Mutating a minibinder against a Flavobacterium S-adenosylmethionine decarboxylase family protein

The target, an S-adenosylmethionine decarboxylase family protein from Flavobacterium, possibly a single domain of it: MDLPPYSPGLHKLVTLHVGEISKLTNSRGFVAVTNSILKKHELEKVGVAVHDFENESFTISYCLKESHICIHTWPEYNLLNLDVYLQDVEKVRAIIVDYIEYFEAEVIKDFEITR

The starting binder, 64 residues long: DREEELERVIESLINFIKFHAKQIERAIKELGAGSPEAKKEVRRLAKNAVENIKEFLEENKDIL

The predicted pose of the binder on its target:
Amino acid sequence: MDLPPYSPGLHKLVTLHVGEISKLTNSRGFVAVTNSILKKHELEKVGVAVHDFENESFTISYCLKESHICIHTWPEYNLLNLDVYLQDVEKVRAIIVDYIEYFEAEVIKDFEITR
Amino acid sequence: DREEELERVIESLINFIKFHAKQIERAIKELGAGSPEAKKEVRRLAKNAVENIKEFLEENKDIL
Repeated sequence: MDLPPYSPGLHKLVTLHVGEISKLTNSRGFVAVTNSILKKHELEKVGVAVHDFENESFTISYCLKESHICIHTWPEYNLLNLDVYLQDVEKVRAIIVDYIEYFEAEVIKDFEITR
Repeated sequence: DREEELERVIESLINFIKFHAKQIERAIKELGAGSPEAKKEVRRLAKNAVENIKEFLEENKDIL
């Protein structure tokens, strides 16, 4: 017996409508709250790429020890796209709830993929 | 420019503190106020909030 069977994780992809545009143009605020969310759920960040655009929208990719979190904001539409992939299904759902709470957001699209 | 950056950092701090307060409120609601589970989770979340706020202040010490 060489390896246990692969156990799929959950990849949640959400589009959120955010009335408070300042959170869509503040990548530092997102990084700070993400550090708190990762600590809360006992997740380890191994890398992050941050890019702020001229219009102050931002995109961030987190490399986690066991998967990833990515965000792209669209302040001109009051929207953001967020995806969270982890092997721990319940943590994925909890993290999405945490982000909805931070952004005080309304969910526009919500997709799940096991992988 | 420097004044605008200070305002952004202060706004981020306020939002960050509000987020932590909301996390604690949600834990009480979900686990039941007064339950042993809620007390344990509230202590954990509060300890993490203090640590996270200290880290935020250190990261922004040049502006704050």

The site was a mostly helical face of the target, with a nonpolar patch formed by Ala32, Val33, Ile37 and Tyr102. Around the patch lay the target's basic Lys23, Arg28, Lys39 and Lys40 and its acidic Glu56, Asp98, Glu101 and Glu104. The binder met this face with two helices. Nobody measured binding here; every structure and outcome came from computational prediction.

We begin with the binder's Glu59 to Asp. With that swapped in, the design was predicted to bind much like the starting sequence, which remained the running best. Neither side chain at this second-helix position made steady contact with the target, so shortening the acid presumably had little to disturb.

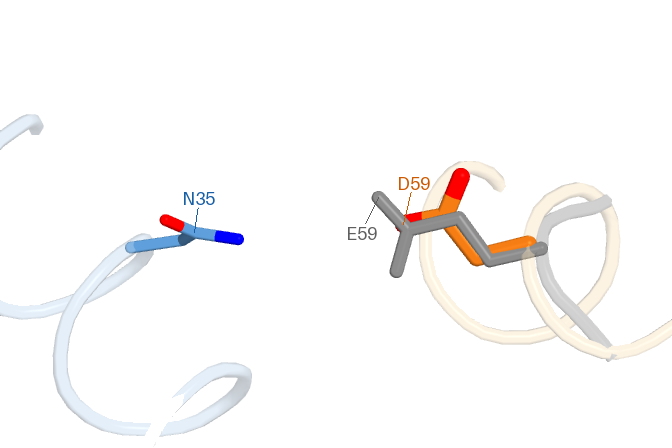
Glu59 to Asp is shown with the target's Asn35, with the old side chain gray, the new one orange and target residues blue. Here and below, any dashes link polar atoms that lie close in one sampled model; the discussion ignores those that don't recur across predictions.

The next mutant combined Glu4 to Tyr and Lys22 to Arg, both in the first helix. Seemingly, its predicted affinity was higher, and it became the running best. Glu4 had made no lasting contact, whereas Tyr4 hydrogen-bonded to the target's Glu56. Arg22 kept the lysine's salt bridge to the target's Glu104 and lay against both Glu101 and Glu104, though close to the positive Lys23. Arginine's broad charged group suits such an acidic pair, but either mutation could have supplied the gain.

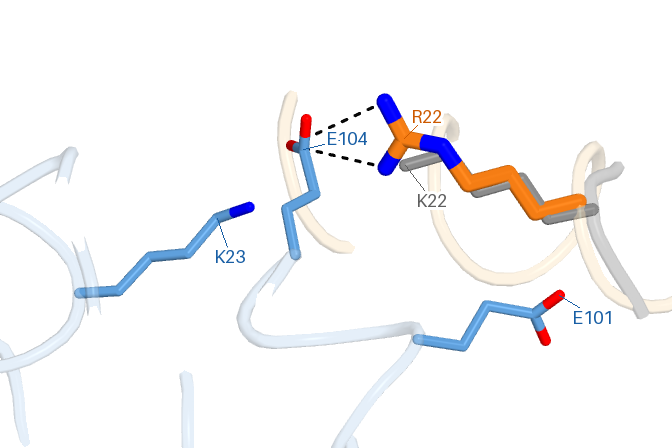
Lys22 to Arg is shown with the target's Lys23, Glu101 and Glu104.

With Arg22 to Gly and Phe56 to Asp, predicted affinity decreased sharply, and the running best stood. Gly22 lost the salt bridge to the target's Glu104 and only grazed Glu101. On the second helix, Phe56 had rested against the target's Arg28 and Ala32, while Asp56 hardly reached Ala32. Both mutations removed contact surface, and both introduced residues that favor helices poorly, so either may have hurt.

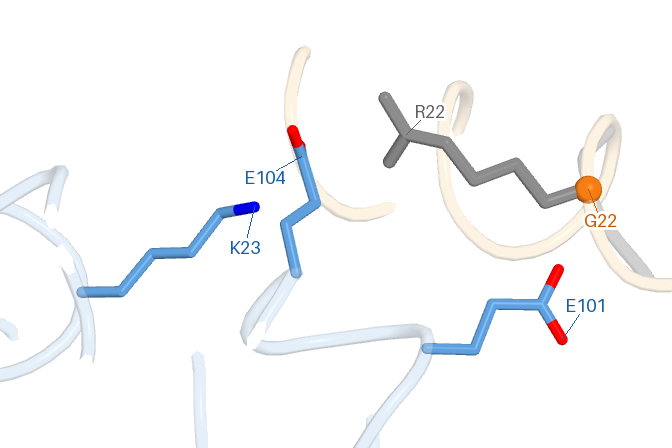
Arg22 to Gly is shown with the target's Lys23, Glu101 and Glu104.

For Arg8 to Lys, the direction of predicted binding was upward, and the mutation was carried forward. Lysine did just what arginine had done, hydrogen-bonding to the target's Thr25 backbone and Asn26 and forming a salt bridge with its Glu56. Nearby, the binder's Tyr4 settled against that glutamate, while its Phe56 came away from the target's Arg28. These small shifts offered no clear explanation.

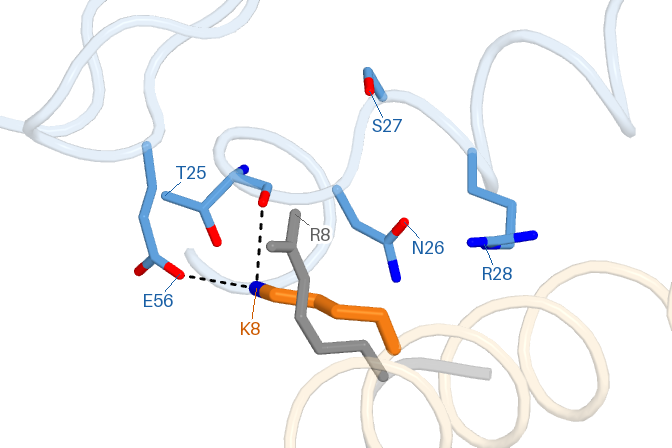
Arg8 to Lys is shown with the target's Thr25, Asn26, Ser27, Arg28 and Glu56.

Swap in Arg26 to Gln and Asn52 to Ala, and the model gave a far weaker binder, so neither was kept. Arg26 had formed salt bridges with the target's Asp98 and Glu101, and neutral Gln26 held on to nothing. Asn52 had hydrogen-bonded to and pressed against the target's Ser36 and Lys39, whereas Ala52 merely brushed Ser36. Each helix lost a point of attachment, and the cost could not be divided between them.

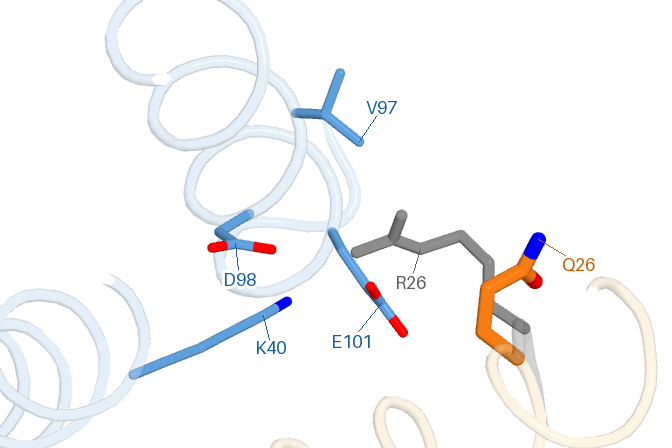
Arg26 to Gln is shown with the target's Lys40, Val97, Asp98 and Glu101.

Leu45 to Glu came with Asn48 to Phe, both on the second helix. The predicted affinity seemed the same as that of the running best, which stayed. Glu45 traded leucine's packing against the target's Lys40 for a salt bridge with it. Phe48 covered the target's Ser36, Lys39 and Lys40, where asparagine had made little contact. However, the binder's Ser12 and Arg44 lost hydrogen bonds, which may have offset those additions.

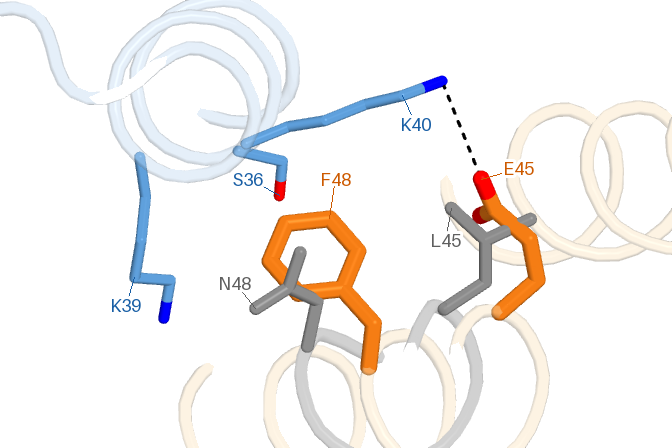
Asn48 to Phe and Leu45 to Glu are shown with the target's Ser36, Lys39 and Lys40.

With Ser12 to Ala and Asn48 to Ile, predicted affinity increased, and both entered the running best. Ala12 gave up serine's hydrogen bonds to the target's Asn26 and Gly29 backbone and sat against Arg28 instead. Ile48 filled the space beside the target's Ser36, Lys39 and Lys40. Lysine's long hydrocarbon stem makes a reasonable partner for a nonpolar side chain, and alanine favors a helix more than serine does. Either effect could have helped.

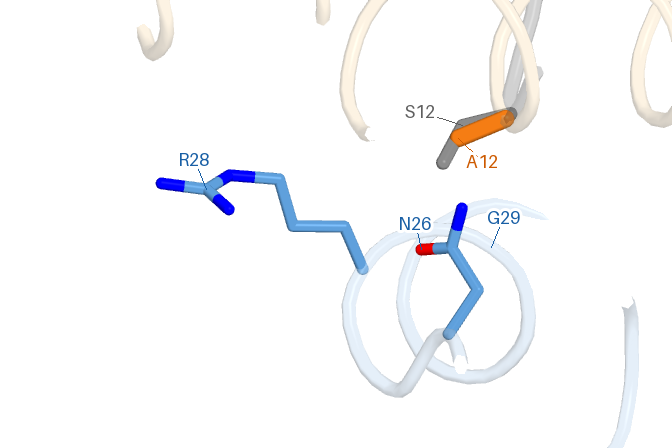
Ser12 to Ala is shown with the target's Asn26, Arg28 and Gly29.

Then came Phe16 to Leu, Leu45 to Phe, Asn52 to Asp and Asn60 to Phe together. The net change in predicted binding was about nil, and none was retained. Leu16 still met the target's Ala32 but no longer Val33, and Phe45 leaned on its Lys40 as leucine had. Asp52 kept a hydrogen bond to the target's Ser36 and formed a salt bridge with Lys39, while Phe60 lost the hydrogen bond to its Arg28. Small gains and losses may have cancelled.

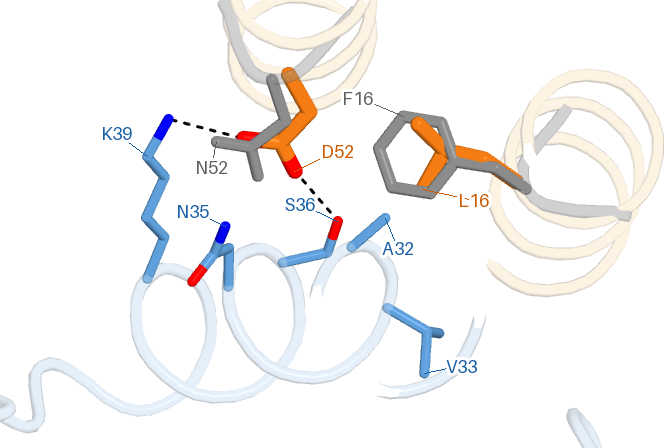
Asn52 to Asp and Phe16 to Leu are shown with the target's Ala32, Val33, Asn35, Ser36 and Lys39.

Bring in Ile24 to Met, Lys47 to Ala, Ile53 to Ala and Asn60 to Tyr, and the binder was predicted to be stronger. All four joined the running best. Only position 60 touched the target steadily, exchanging a hydrogen bond to its Arg28 for packing against it. Aromatic rings often lie well on arginine, though phenylalanine had scarcely made that contact in the previous mutant. The other three mutations might have mattered through the binder's own fold.

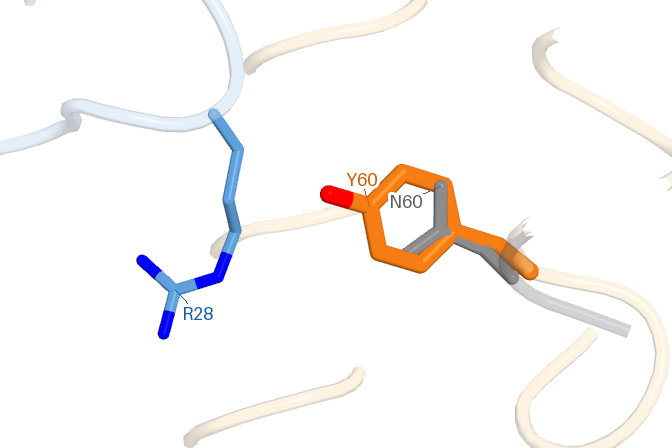
Asn60 to Tyr is shown with the target's Arg28.

The Asn15 to Asp mutant appeared to match the running best in predicted affinity and did not replace it. Both side chains, on the first helix, rested against the target's Lys23. The added negative charge produced no salt bridge, and the binder's Glu11 lost its hydrogen bond to the target's Asn26.

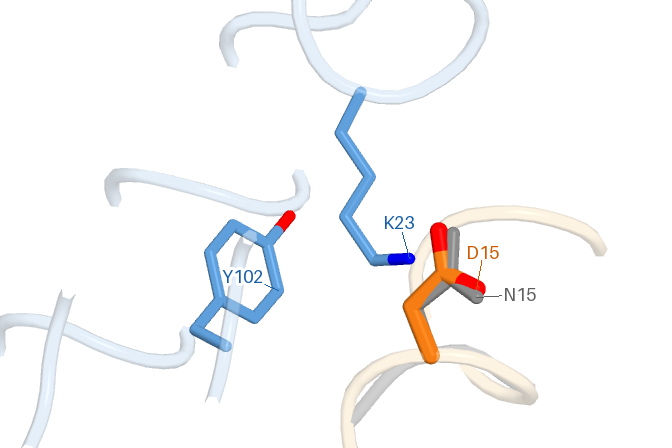
Asn15 to Asp is shown with the target's Lys23 and Tyr102.

With Glu51 to Gln, predicted affinity was maintained, and so was the running best. Glu51 had lain along the target's Lys39 and formed a salt bridge with it, while glutamine made only glancing contact. That charge pair was apparently dispensable, perhaps because water competes well for exposed charges.

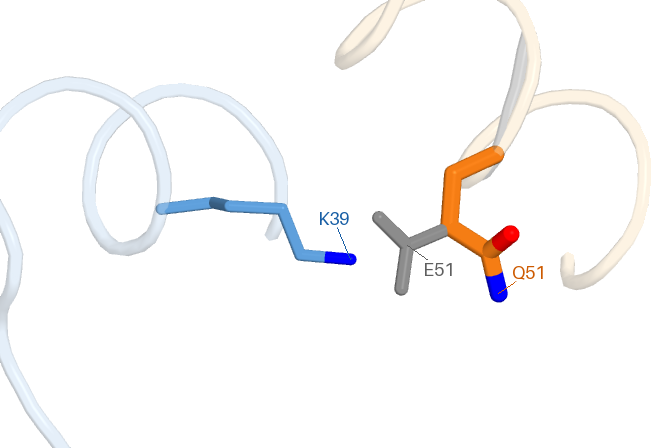
Glu51 to Gln is shown with the target's Lys39.

For Glu55 to Gln, one turn along the second helix, predicted binding moved in neither direction, and glutamate stayed. This removed the other salt bridge to the target's Lys39, and the binder's Asn52 also let go of that lysine. Either acid, it seemed, could be neutralized on its own.

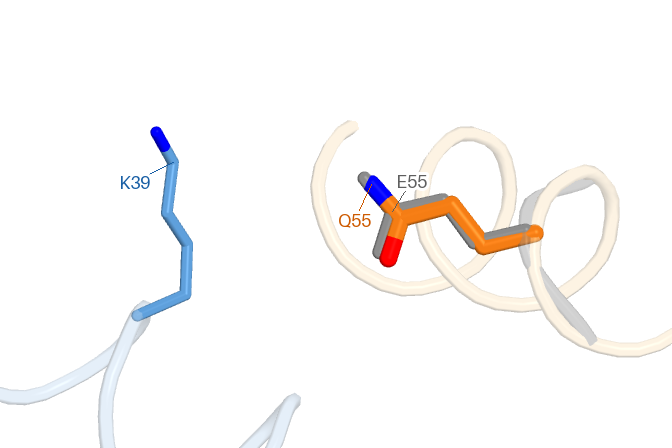
Glu55 to Gln is shown with the target's Lys39.

Put in Phe16 to His and Glu55 to Tyr, and the prediction was a weaker binder, which was set aside. His16 still touched the target's Ala32 and added a hydrogen bond to Ser36. Tyr55 lost the salt bridge to the target's Lys39 and found no other partner. Since Gln55 had lost that bridge harmlessly, suspicion fell on polar histidine at the nonpolar patch, although the tyrosine could not be cleared.

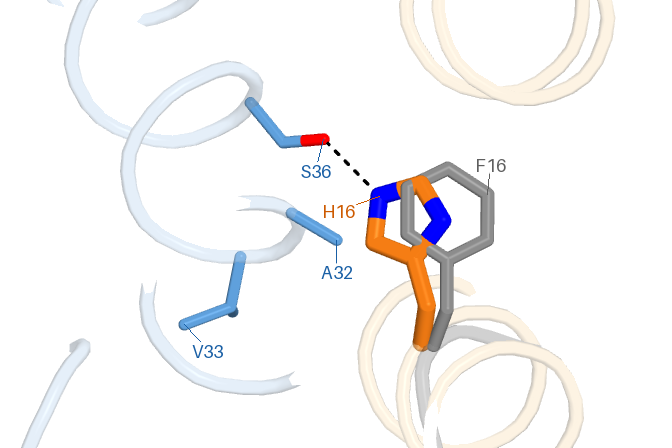
Phe16 to His is shown with the target's Ala32, Val33 and Ser36.

Asn52 to Val seemingly left predicted affinity level with the running best, which kept its asparagine. Asn52 had hydrogen-bonded to the target's Asn35 backbone, Ser36 and Lys39. Valine could make none of those bonds but fitted against all three residues, and the binder's Phe16 regained contact with the target's Val33. Filling this space may therefore matter more than hydrogen bonding, which would also fit the results with aspartate and the smaller alanine.

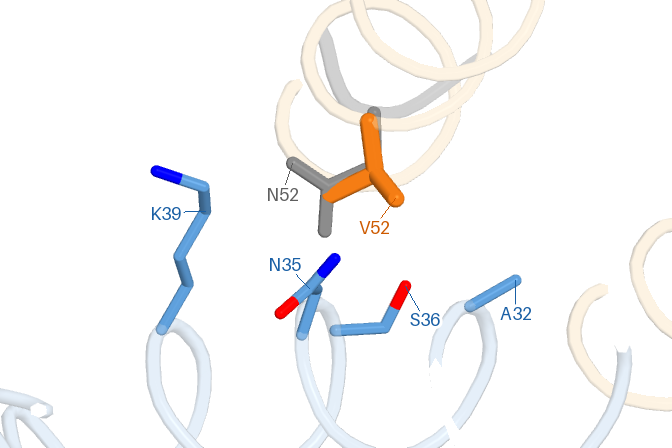
Asn52 to Val is shown with the target's Ala32, Asn35, Ser36 and Lys39.

With Glu11 to Arg and Gln23 to Glu, both in the first helix, predicted affinity fell steeply, and the pair was dropped. Arg11 lost the hydrogen bond to the target's Asn26. Gln23 had hydrogen-bonded to the target's Lys40, Asp98 and Glu101, as an amide can both donate and accept. Glu23 formed a salt bridge with Lys40 but put negative charge beside Asp98. That repulsion was a plausible cause, though Arg11 may have contributed.

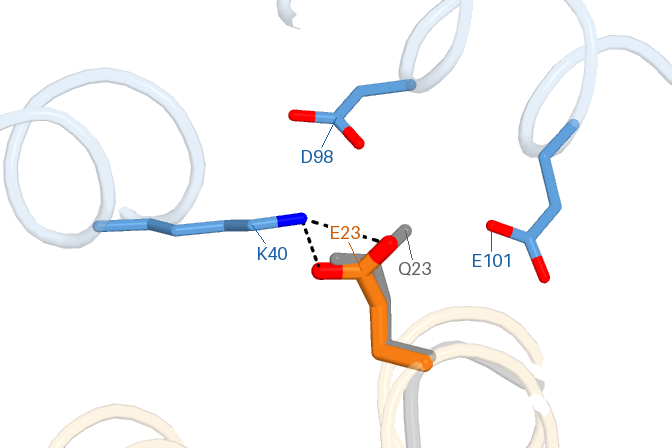
Gln23 to Glu is shown with the target's Lys40, Asp98 and Glu101.

Another mutant carried Ile17 to Leu, Ala21 to Val, Gln23 to Leu and Asn52 to Val. In sum, predicted binding showed no real shift, and the running best held. Positions 17 and 21 stayed clear of the target, and Val52 packed as it had alone. Leu23 lost glutamine's hydrogen bonds and just skimmed the target's Lys40 and Asp98. This suggested that the previous mutant had suffered from something beyond the loss of those bonds, such as misplaced charge.

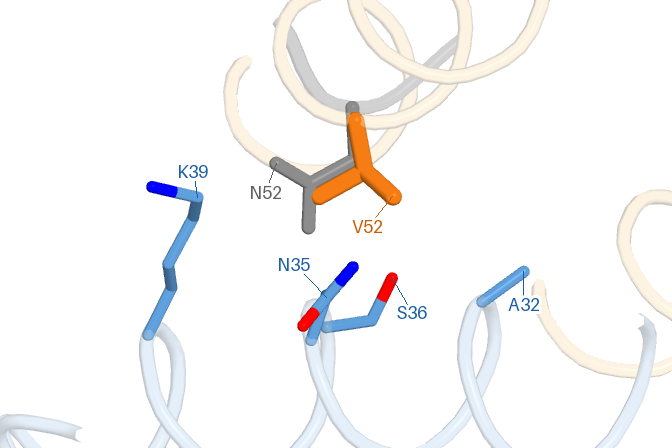
Asn52 to Val is shown with the target's Ala32, Asn35, Ser36 and Lys39.

Swap in Leu45 to Ala and Glu51 to Asp, and the binder was predicted to end up far weaker, so both were discarded. Ala45 no longer reached the target's Lys40, and the shorter Asp51 lost the salt bridge to Lys39. Glutamine at 51 had given up that bridge without penalty, while the tolerated glutamate and phenylalanine at 45 had both reached Lys40. That pointed toward position 45, though aspartate could also have unsettled the helix.

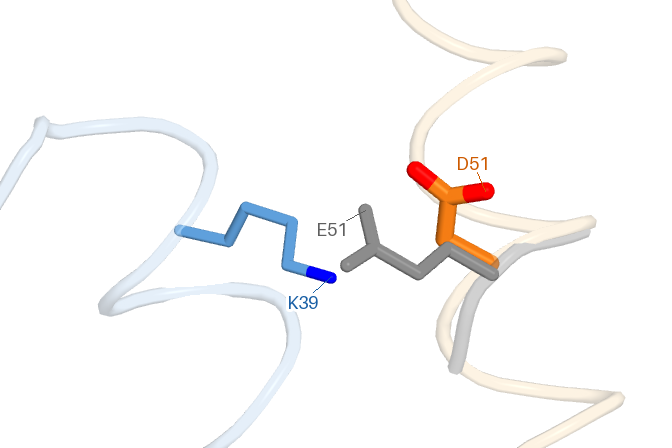
Glu51 to Asp is shown with the target's Lys39.

Glu11 to Gln, Arg22 to Tyr, Arg26 to Ser and Arg44 to Lys were tried together. Their predicted affinity was apparently lower, and the running best was unchanged. Gln11 swapped a hydrogen bond to the target's Asn26 for contact with Ser22, and Lys44 preserved the hydrogen bond to its Lys40 backbone. Tyr22 still lay against the target's Glu101 and Ser26 hardly did, but the salt bridges to Asp98, Glu101 and Glu104 were gone. Losing positive charge over that acidic cluster was the likeliest explanation.

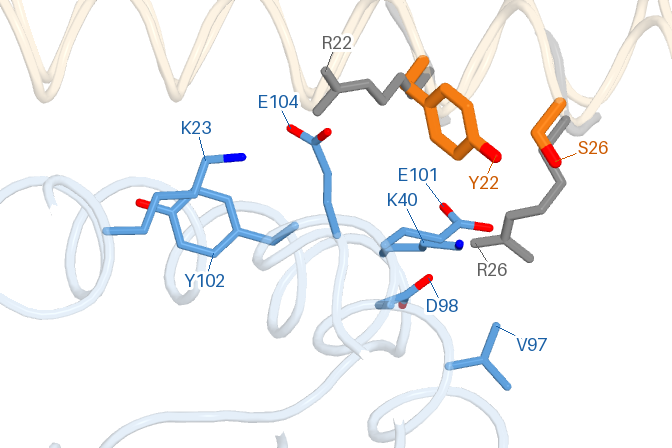
Arg22 to Tyr and Arg26 to Ser are shown with target residues including Asp98, Glu101 and Glu104.

The overall best design thus carried Tyr4, Lys8, Ala12, Arg22, Met24, Ala47, Ile48, Ala53 and Tyr60. It was predicted to bind far better than the start, with a confidently modelled interface.

Its sequence: DREYELEKVIEALINFIKFHARQMERAIKELGAGSPEAKKEVRRLAAIAVENAKEFLEEYKDIL

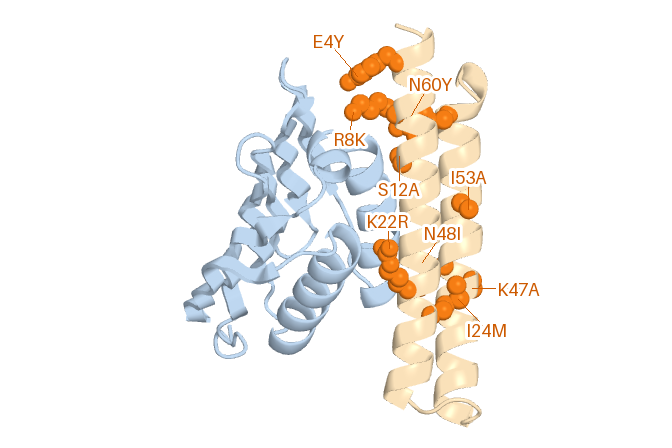
The whole final complex is shown with the target pale blue, the binder pale orange and the side chains that differ from the start as orange spheres.

So what did this target want? On the binder's first helix, the predictions favored positive side chains at 22 and 26, facing the target's Asp98, Glu101 and Glu104, with a neutral residue at 23. They favored lysine over arginine at 8, by the target's Glu56, and the best design added Tyr4 there. Over the target's nonpolar patch, position 16 accepted phenylalanine or leucine. The binder's Phe19 covered much of that patch and its His20 bonded to the target's Ser36, but neither was varied.

On the second helix, the predictions favored side chains large enough at 45, 48 and 52 to reach the target's Ser36, Lys39 and Lys40. The best design also set Phe56 against the target's Ala32, and Ala12 and Tyr60 against its Arg28. Individual salt bridges to the target's Lys39 appeared optional.

The predictions disfavored removing the positive charge at 22 or 26, an acid at 23, a polar residue at 16 or 56, and alanine at 45 or 52. Each of those warnings came from a mutant with several mutations, so each remains an inference.